Biochemist: The surface this binder covers is a stretch of β-strands on the OmpA-like transmembrane domain protein from Gammaproteobacteria.

The target sequence is: MKKTLLATSILMSSASFAGMYLGASAGVAEADQSFLDNSHSFSVTAGYELNDNFALELAYVDLGDMDDNIGAGLTVNIDGLLFSAVGKVPVTQSIDLFAKVGLFAWDARADRDAFGTVLKDDGADAAFGVGASVDVTPNFGLYAQFQQFDIDDDEVQNYSLGAQYMF

The starting minibinder is: DKETEEIAKLMFELLAEAAKNKSKKYAYYVFAAMIKIMAAAPTNPPEEVLKITKEEFKEVLKKQ

How do they meet?

Structural biologist: The binder lays its first two helices across a largely hydrophobic face with aspartates at one edge. All structures and effects on binding here are model predictions, with no experiment behind them. Each mutant is compared with the baseline, the best design up to that point.

Biochemist: What does p.Leu15Gln do to the binder?

Structural biologist: It is predicted to weaken binding sharply. Leu15, in helix 1, rests on the target's Phe83, Val101, Gly102 and Leu103, and with glutamine no reliable binding pose emerges. That oily patch probably offers a polar amide little to pair with.

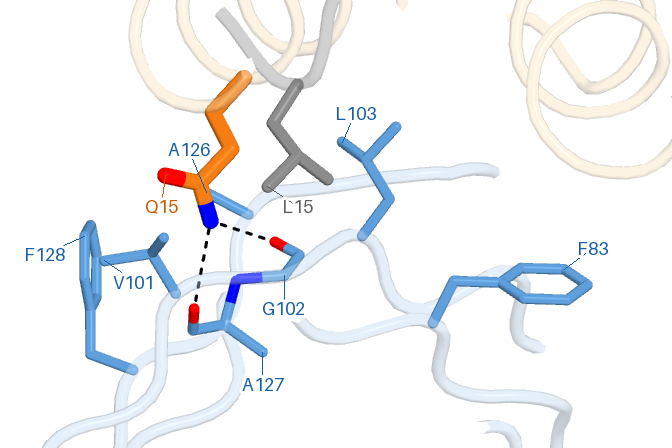
The p.Leu15Gln site with target Phe83, Val101, Gly102 and Leu103; close-ups show old side chains in gray, new ones in orange and target residues in blue. Here and below, any dashes link polar atoms that lie close in one sampled model; the text counts only contacts that most of the models share.

Biochemist: And p.Ile35Leu?

Structural biologist: It ranks far worse. Ile35, in helix 2, touches target Leu58, and the mutant has no trustworthy pose. Leucine is similarly sized and hydrophobic, so that contact does not explain the result.

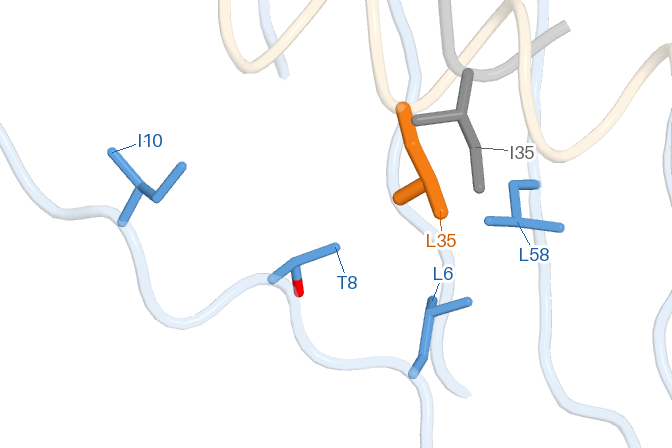
The p.Ile35Leu edit near target Leu58.

Biochemist: How does p.Ala8Phe/p.Pro42Met/p.Lys58Glu fare?

Structural biologist: It comes out ahead in the prediction and becomes the baseline. In helix 1, Phe8 keeps alanine's contact with target Phe54 and also reaches Ala85 and Val86. At the end of helix 2, Met42 retains target Tyr48 and trades Ser16 for Phe17. Binder position 58, in helix 3, has no consistent contact either way. Elsewhere, binder Glu5, Tyr28 and Met38 pick up target Phe54, Ala105 and Phe83, respectively. Broader hydrophobic coverage may explain the gain, but no single edit can take credit.

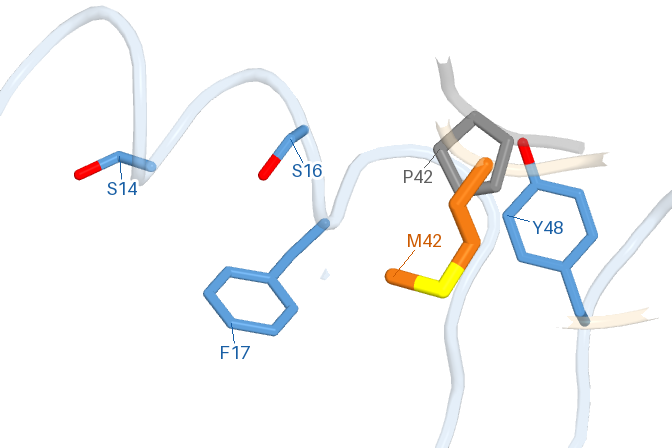
The p.Pro42Met edit with target Ser16, Phe17 and Tyr48.

Biochemist: What about p.Glu5Leu?

Structural biologist: Predicted affinity falls steeply. Both side chains at this helix 1 position touch target Phe54. Binder Met11 gains target Phe83 while binder Met38 loses Gly47, but these small changes hardly account for the drop.

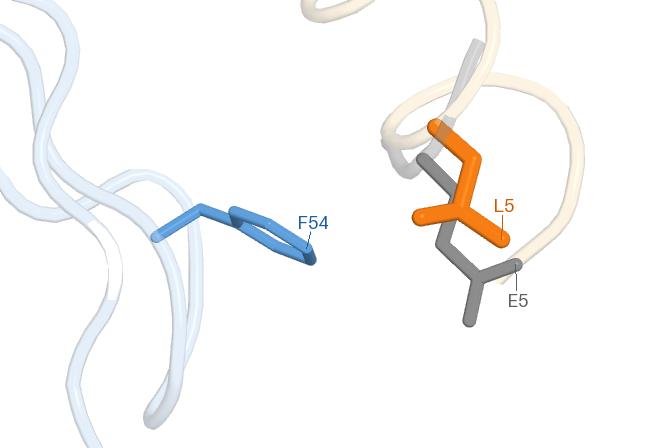
The p.Glu5Leu edit beside target Phe54.

Biochemist: What happens with p.Phe57Tyr?

Structural biologist: It ranks worse. Neither ring holds a steady target contact from helix 3, though binder Tyr28 loses target Ala105. The hydroxyl might disturb the binder's own packing, but the contacts cannot establish that.

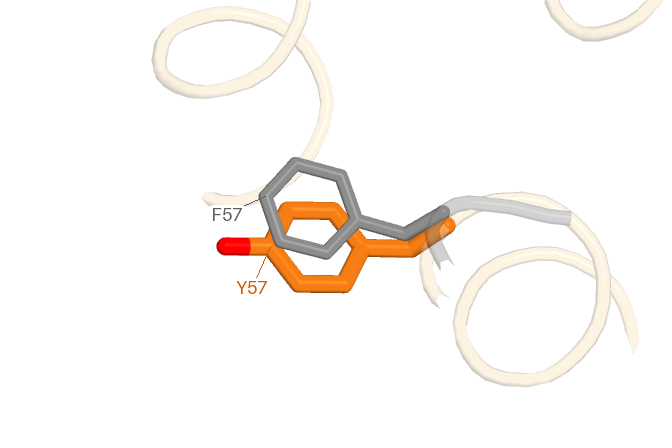
The p.Phe57Tyr edit, with no target residue near enough to draw.

Biochemist: And the same exchange in helix 1, p.Phe12Tyr?

Structural biologist: It is predicted to diminish binding greatly. Phe12 lies against target Val101, whereas the tyrosine mutant cannot be placed with confidence. A hydroxyl may be costly in such nonpolar surroundings.

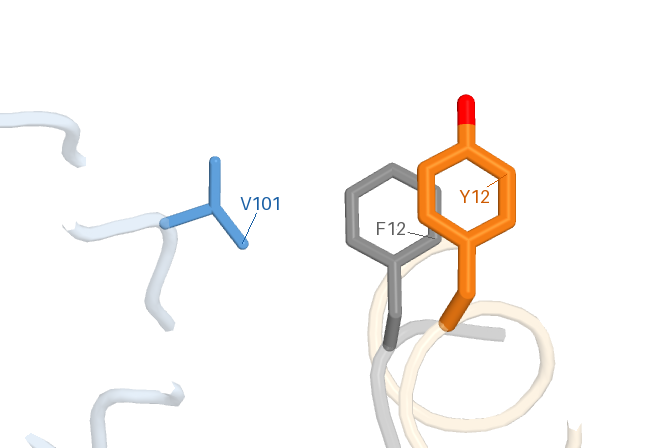
The p.Phe12Tyr edit near target Val101.

Biochemist: Where does p.Lys22Tyr land?

Structural biologist: Far behind in the prediction. Lys22, in the loop between the first two helices, makes a backbone hydrogen bond with target Ala124 and a salt bridge with Asp125. Tyrosine preserves the hydrogen bond but merely leans on Asp125, and binder Tyr28 loses target Ala105. Giving up the charge pair is the likely cost.

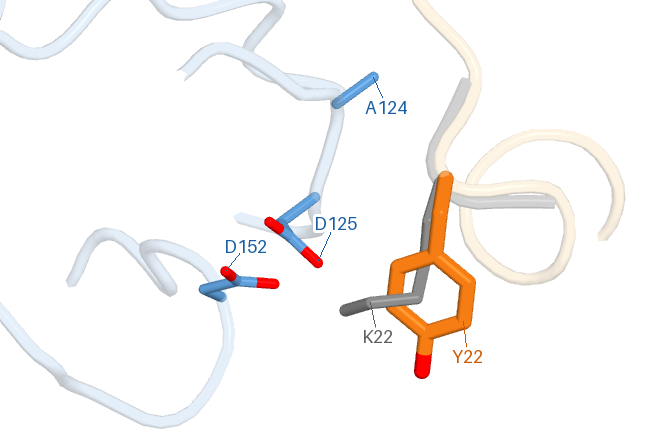
The p.Lys22Tyr edit with target Ala124 and Asp125.

Biochemist: How about p.Lys24Phe/p.Ala27Ser/p.Phe31Glu?

Structural biologist: It ranks much worse, and no dependable pose remains. These are all helix 2 positions. In the baseline, Lys24 forms a salt bridge with target Asp107 and touches Ala105, Asp122 and Gly123; Ala27 meets Leu103; and Phe31 covers Leu81, Phe83, Leu103 and Ala105. Removing a charge pair and putting polar groups on a greasy surface could each hurt, but their effects are inseparable here.

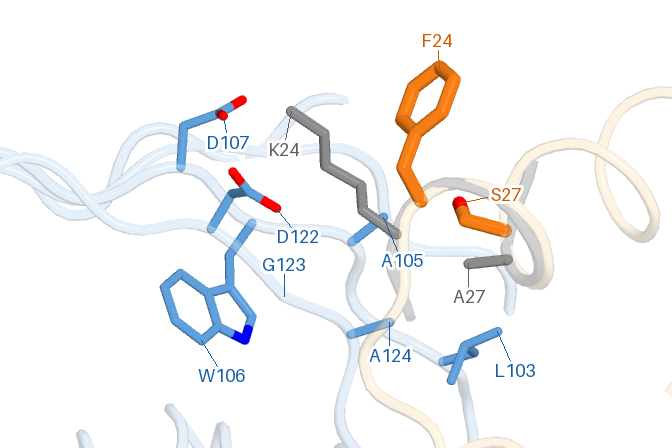
The p.Lys24Phe and p.Ala27Ser edits, overlaid on the earlier pose, with target Leu103, Ala105 and Asp107.

Biochemist: What does p.Thr4Ile do?

Structural biologist: It is predicted to boost binding, so it joins the baseline. Near the start of helix 1, Thr4 touches only target Leu50 at this stage, while isoleucine spans Leu50, Asn51 and Phe54. Binder Glu5 lets go of Phe54. A larger, fully nonpolar side chain seems to suit those leucine and phenylalanine neighbors.

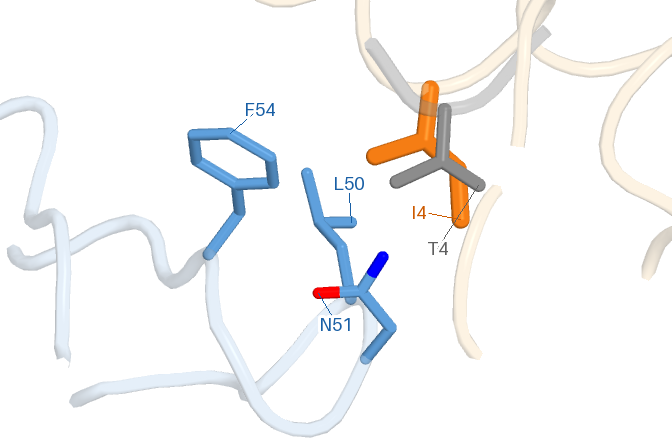
The p.Thr4Ile edit with target Leu50, Asn51 and Phe54.

Biochemist: And p.Phe12Leu?

Structural biologist: Predicted affinity rises, and the edit is kept. Phe12 sits against target Ala85 and Val101, which leucine only grazes. Meanwhile, binder Leu15 gains target Gly102, and binder Met42 exchanges Phe17 for Met20. Considering tyrosine too, I infer that a smaller nonpolar residue here lets the helix settle more comfortably.

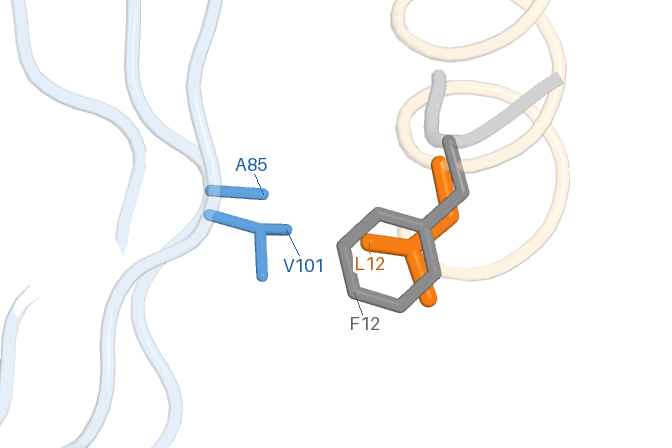
The p.Phe12Leu edit with target Ala85 and Val101.

Biochemist: What comes of p.Tyr28Phe/p.Phe31Lys/p.Ile37Val?

Structural biologist: This mutant is predicted to weaken binding severely, and its placement is uncertain. In the baseline's helix 2, Tyr28 touches target Ala105, Ile37 brushes Leu56, and Phe31 covers the patch around Leu81 and Phe83. A charge at position 31 is my main suspect, as with glutamate, although neither is tested alone.

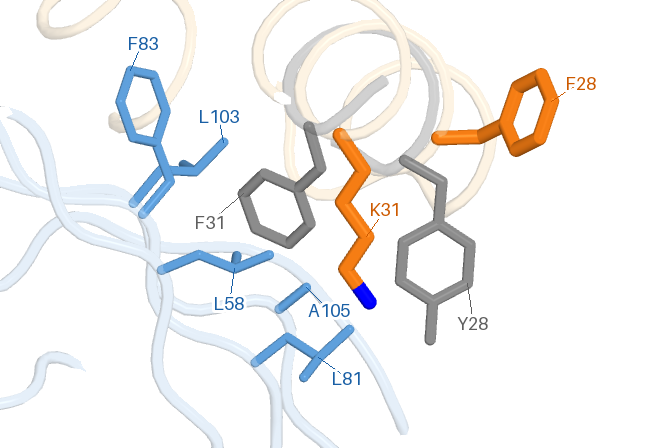
The p.Phe31Lys and p.Tyr28Phe edits, overlaid on the earlier pose, with target Leu81, Phe83, Leu103 and Ala105.

Biochemist: How does p.Leu15Ile/p.Lys22Ser/p.Met42Ile compare?

Structural biologist: It comes out well behind in the prediction. Ile15 keeps target Val101, Gly102 and Leu103 but loses Phe83. Ser22 keeps the backbone bond to Ala124 without the Asp125 salt bridge, and Ile42 touches the same residues as methionine. Binder Val30 gains target Leu103, while Tyr28 loses Ala105. The changes at 15 and 22 look the likelier causes, without being isolated.

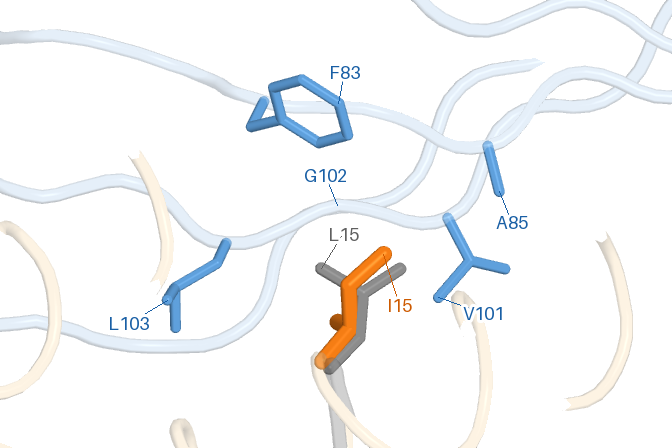
The p.Leu15Ile edit with target Phe83, Val101, Gly102 and Leu103.

Biochemist: What about p.Met11Val/p.Ala19Lys/p.Ile35Leu?

Structural biologist: It ranks better, and all three edits enter the baseline. In helix 1, Val11 keeps target Phe83 and swaps Leu56 for Ala85, while Lys19 gives up alanine's faint contacts with Leu103, Ala124 and Ala126. Leu35 still meets target Leu58. Binder Ile7, Lys24 and Val30 gain target Leu50, Ala105 and Leu103, respectively; binder Phe8, Tyr28 and Phe31 lose Ala85, Ala105 and Leu103. This suggests general repacking, with no identifiable driver. Since p.Ile35Leu alone ranks far worse in the starting design, its effect apparently depends on context.

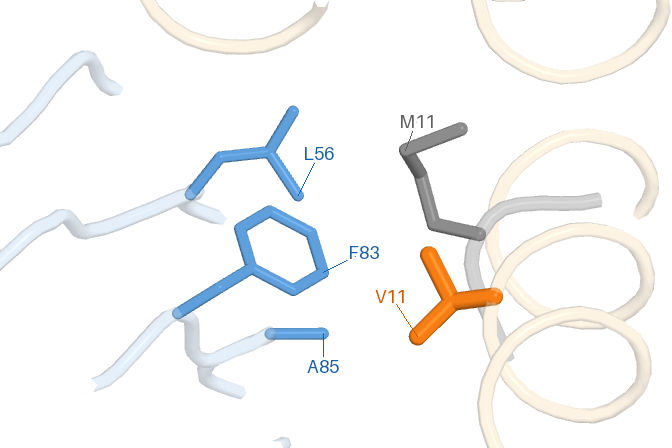
The p.Met11Val edit with target Leu56, Phe83 and Ala85.

Biochemist: And p.Phe8Leu/p.Glu17Asn/p.Phe57Tyr?

Structural biologist: Predicted affinity falls a long way. Leu8 still touches target Phe54, and binder position 17, in helix 1, has no steady contact before or after. Phe57 now reaches target Leu56 and Phe83 in the baseline, but tyrosine holds neither. The binder shifts, with its Ile4, Ile7 and Val11 losing target Phe54, Leu50 and Phe83, respectively. Either aromatic replacement could be responsible.

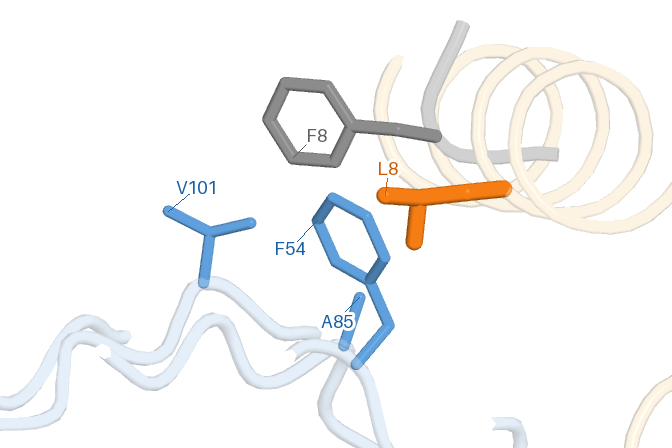
The p.Phe8Leu edit with target Phe54, Ala85 and Val101.

Biochemist: What does the reversion p.Ile4Thr do?

Structural biologist: It is predicted to diminish binding markedly. Ile4 spans target Leu50, Asn51 and Phe54, and with threonine there is no convincing pose. Earlier baselines dock with threonine, so this one seems to depend more on that hydrophobic contact.

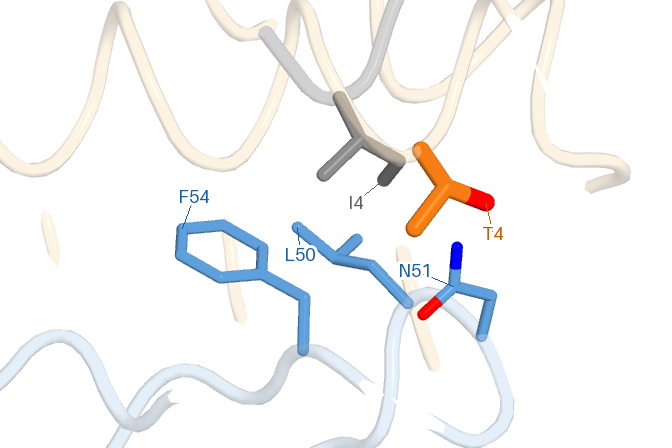
The p.Ile4Thr edit, overlaid on the earlier pose, with target Leu50, Asn51 and Phe54.

Biochemist: How does p.Phe8Pro fare?

Structural biologist: It ranks far worse. Phe8 lies against target Phe54, while the proline mutant has no reliable placement. Proline removes the aromatic ring and a backbone hydrogen-bond donor, so it may distort helix 1 as well.

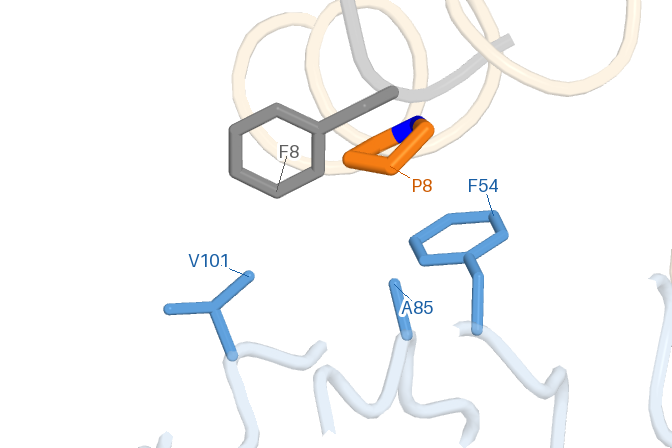
The p.Phe8Pro edit, overlaid on the earlier pose, with target Phe54, Ala85 and Val101.

Biochemist: And p.Met42Ile by itself?

Structural biologist: Predicted affinity is essentially unchanged, so methionine stays. Both residues make a backbone hydrogen bond with target Ser16 and touch Phe17 and Met20; isoleucine adds Ala15. Either hydrophobic shape seems acceptable, which points further toward the other edits in the earlier Ile42 mutant.

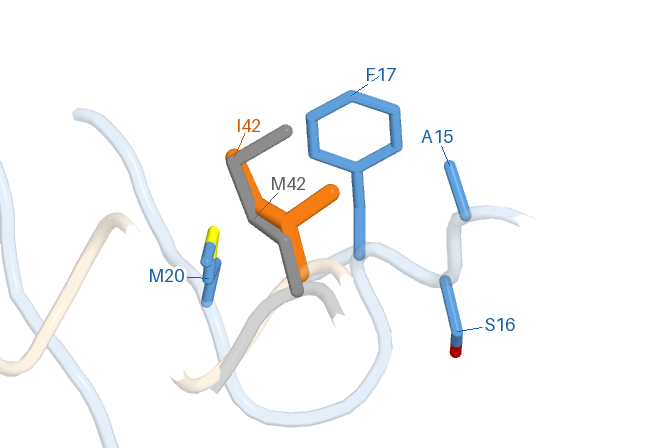
The p.Met42Ile edit with target Ala15, Ser16, Phe17 and Met20.

Biochemist: What happens with p.Ile4Leu/p.Phe8Leu/p.Leu35Met?

Structural biologist: It comes out far behind in the prediction, with no credible pose. In the baseline, Ile4 and Phe8 share target Phe54, and Leu35 meets target Leu58. All the replacements are hydrophobic, so shape probably matters too, though I cannot say at which position.

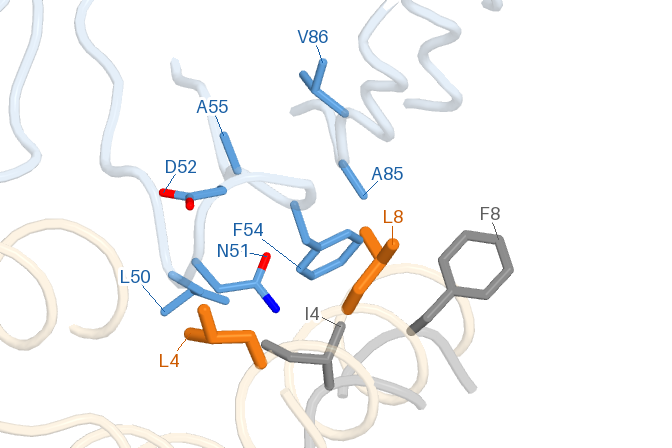
The p.Ile4Leu and p.Phe8Leu edits, overlaid on the earlier pose, with target Leu50, Asn51 and Phe54.

Biochemist: And p.Asp1Met?

Structural biologist: It is predicted to weaken binding. Asp1, at the binder's tip, grazes target Asn51, whereas methionine finds no lasting partner. Such a faint contact explains little, though aspartate may also stabilize the start of the helix.

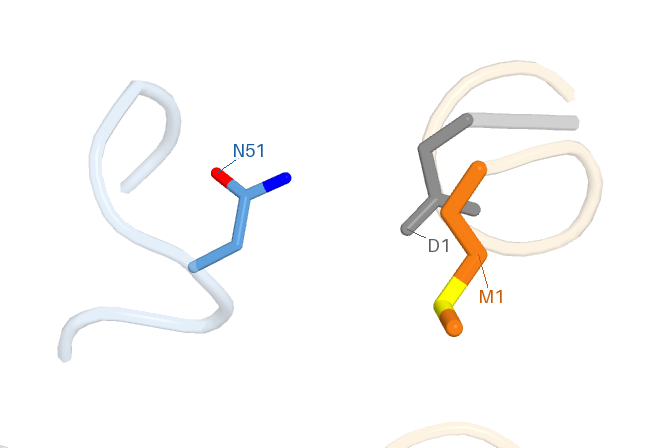
The p.Asp1Met edit near target Asn51.

Biochemist: Which design is best overall?

Structural biologist: The one carrying p.Thr4Ile/p.Ala8Phe/p.Met11Val/p.Phe12Leu/p.Ala19Lys/p.Ile35Leu/p.Pro42Met/p.Lys58Glu. It ranks far better than the start, and its interface is predicted with confidence.

Its sequence is: DKEIEEIFKLVLELLAEAKKNKSKKYAYYVFAAMLKIMAAAMTNPPEEVLKITKEEFEEVLKKQ

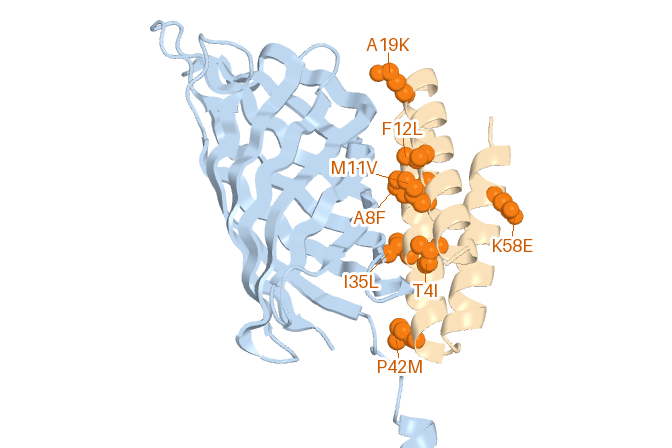
The final complex, with the target pale blue, the binder pale orange and side chains that differ from the start as orange spheres.

Biochemist: So what does this target want from a binder?

Structural biologist: The predictions favor a well-fitted hydrophobic face with positive charges at its acidic edge. In helix 1, that means isoleucine at 4 against target Leu50, Asn51 and Phe54, leucine at 15 on Val101 and Leu103, and leucine rather than an aromatic at 12. Phe8 against target Phe54 and Val11 against Phe83 also feature, though both arrive with other edits.

In helix 2, binder Phe31 and Met34 cover the patch around target Phe83, supported by Phe57 from helix 3, and position 42 takes methionine or isoleucine against target Phe17 and Met20. Binder Lys22 and Lys24 pair with target Asp125 and Asp107, with the clearer evidence for Lys22.

The predictions disfavor polar or charged groups at 15 and probably 31, tyrosine at 12 or 57, proline at 8 and loss of the charge at 22. Extra hydrophobicity does not help at 1 or 5, and even a conservative exchange, as at 35, needs judging alongside the rest of the binder.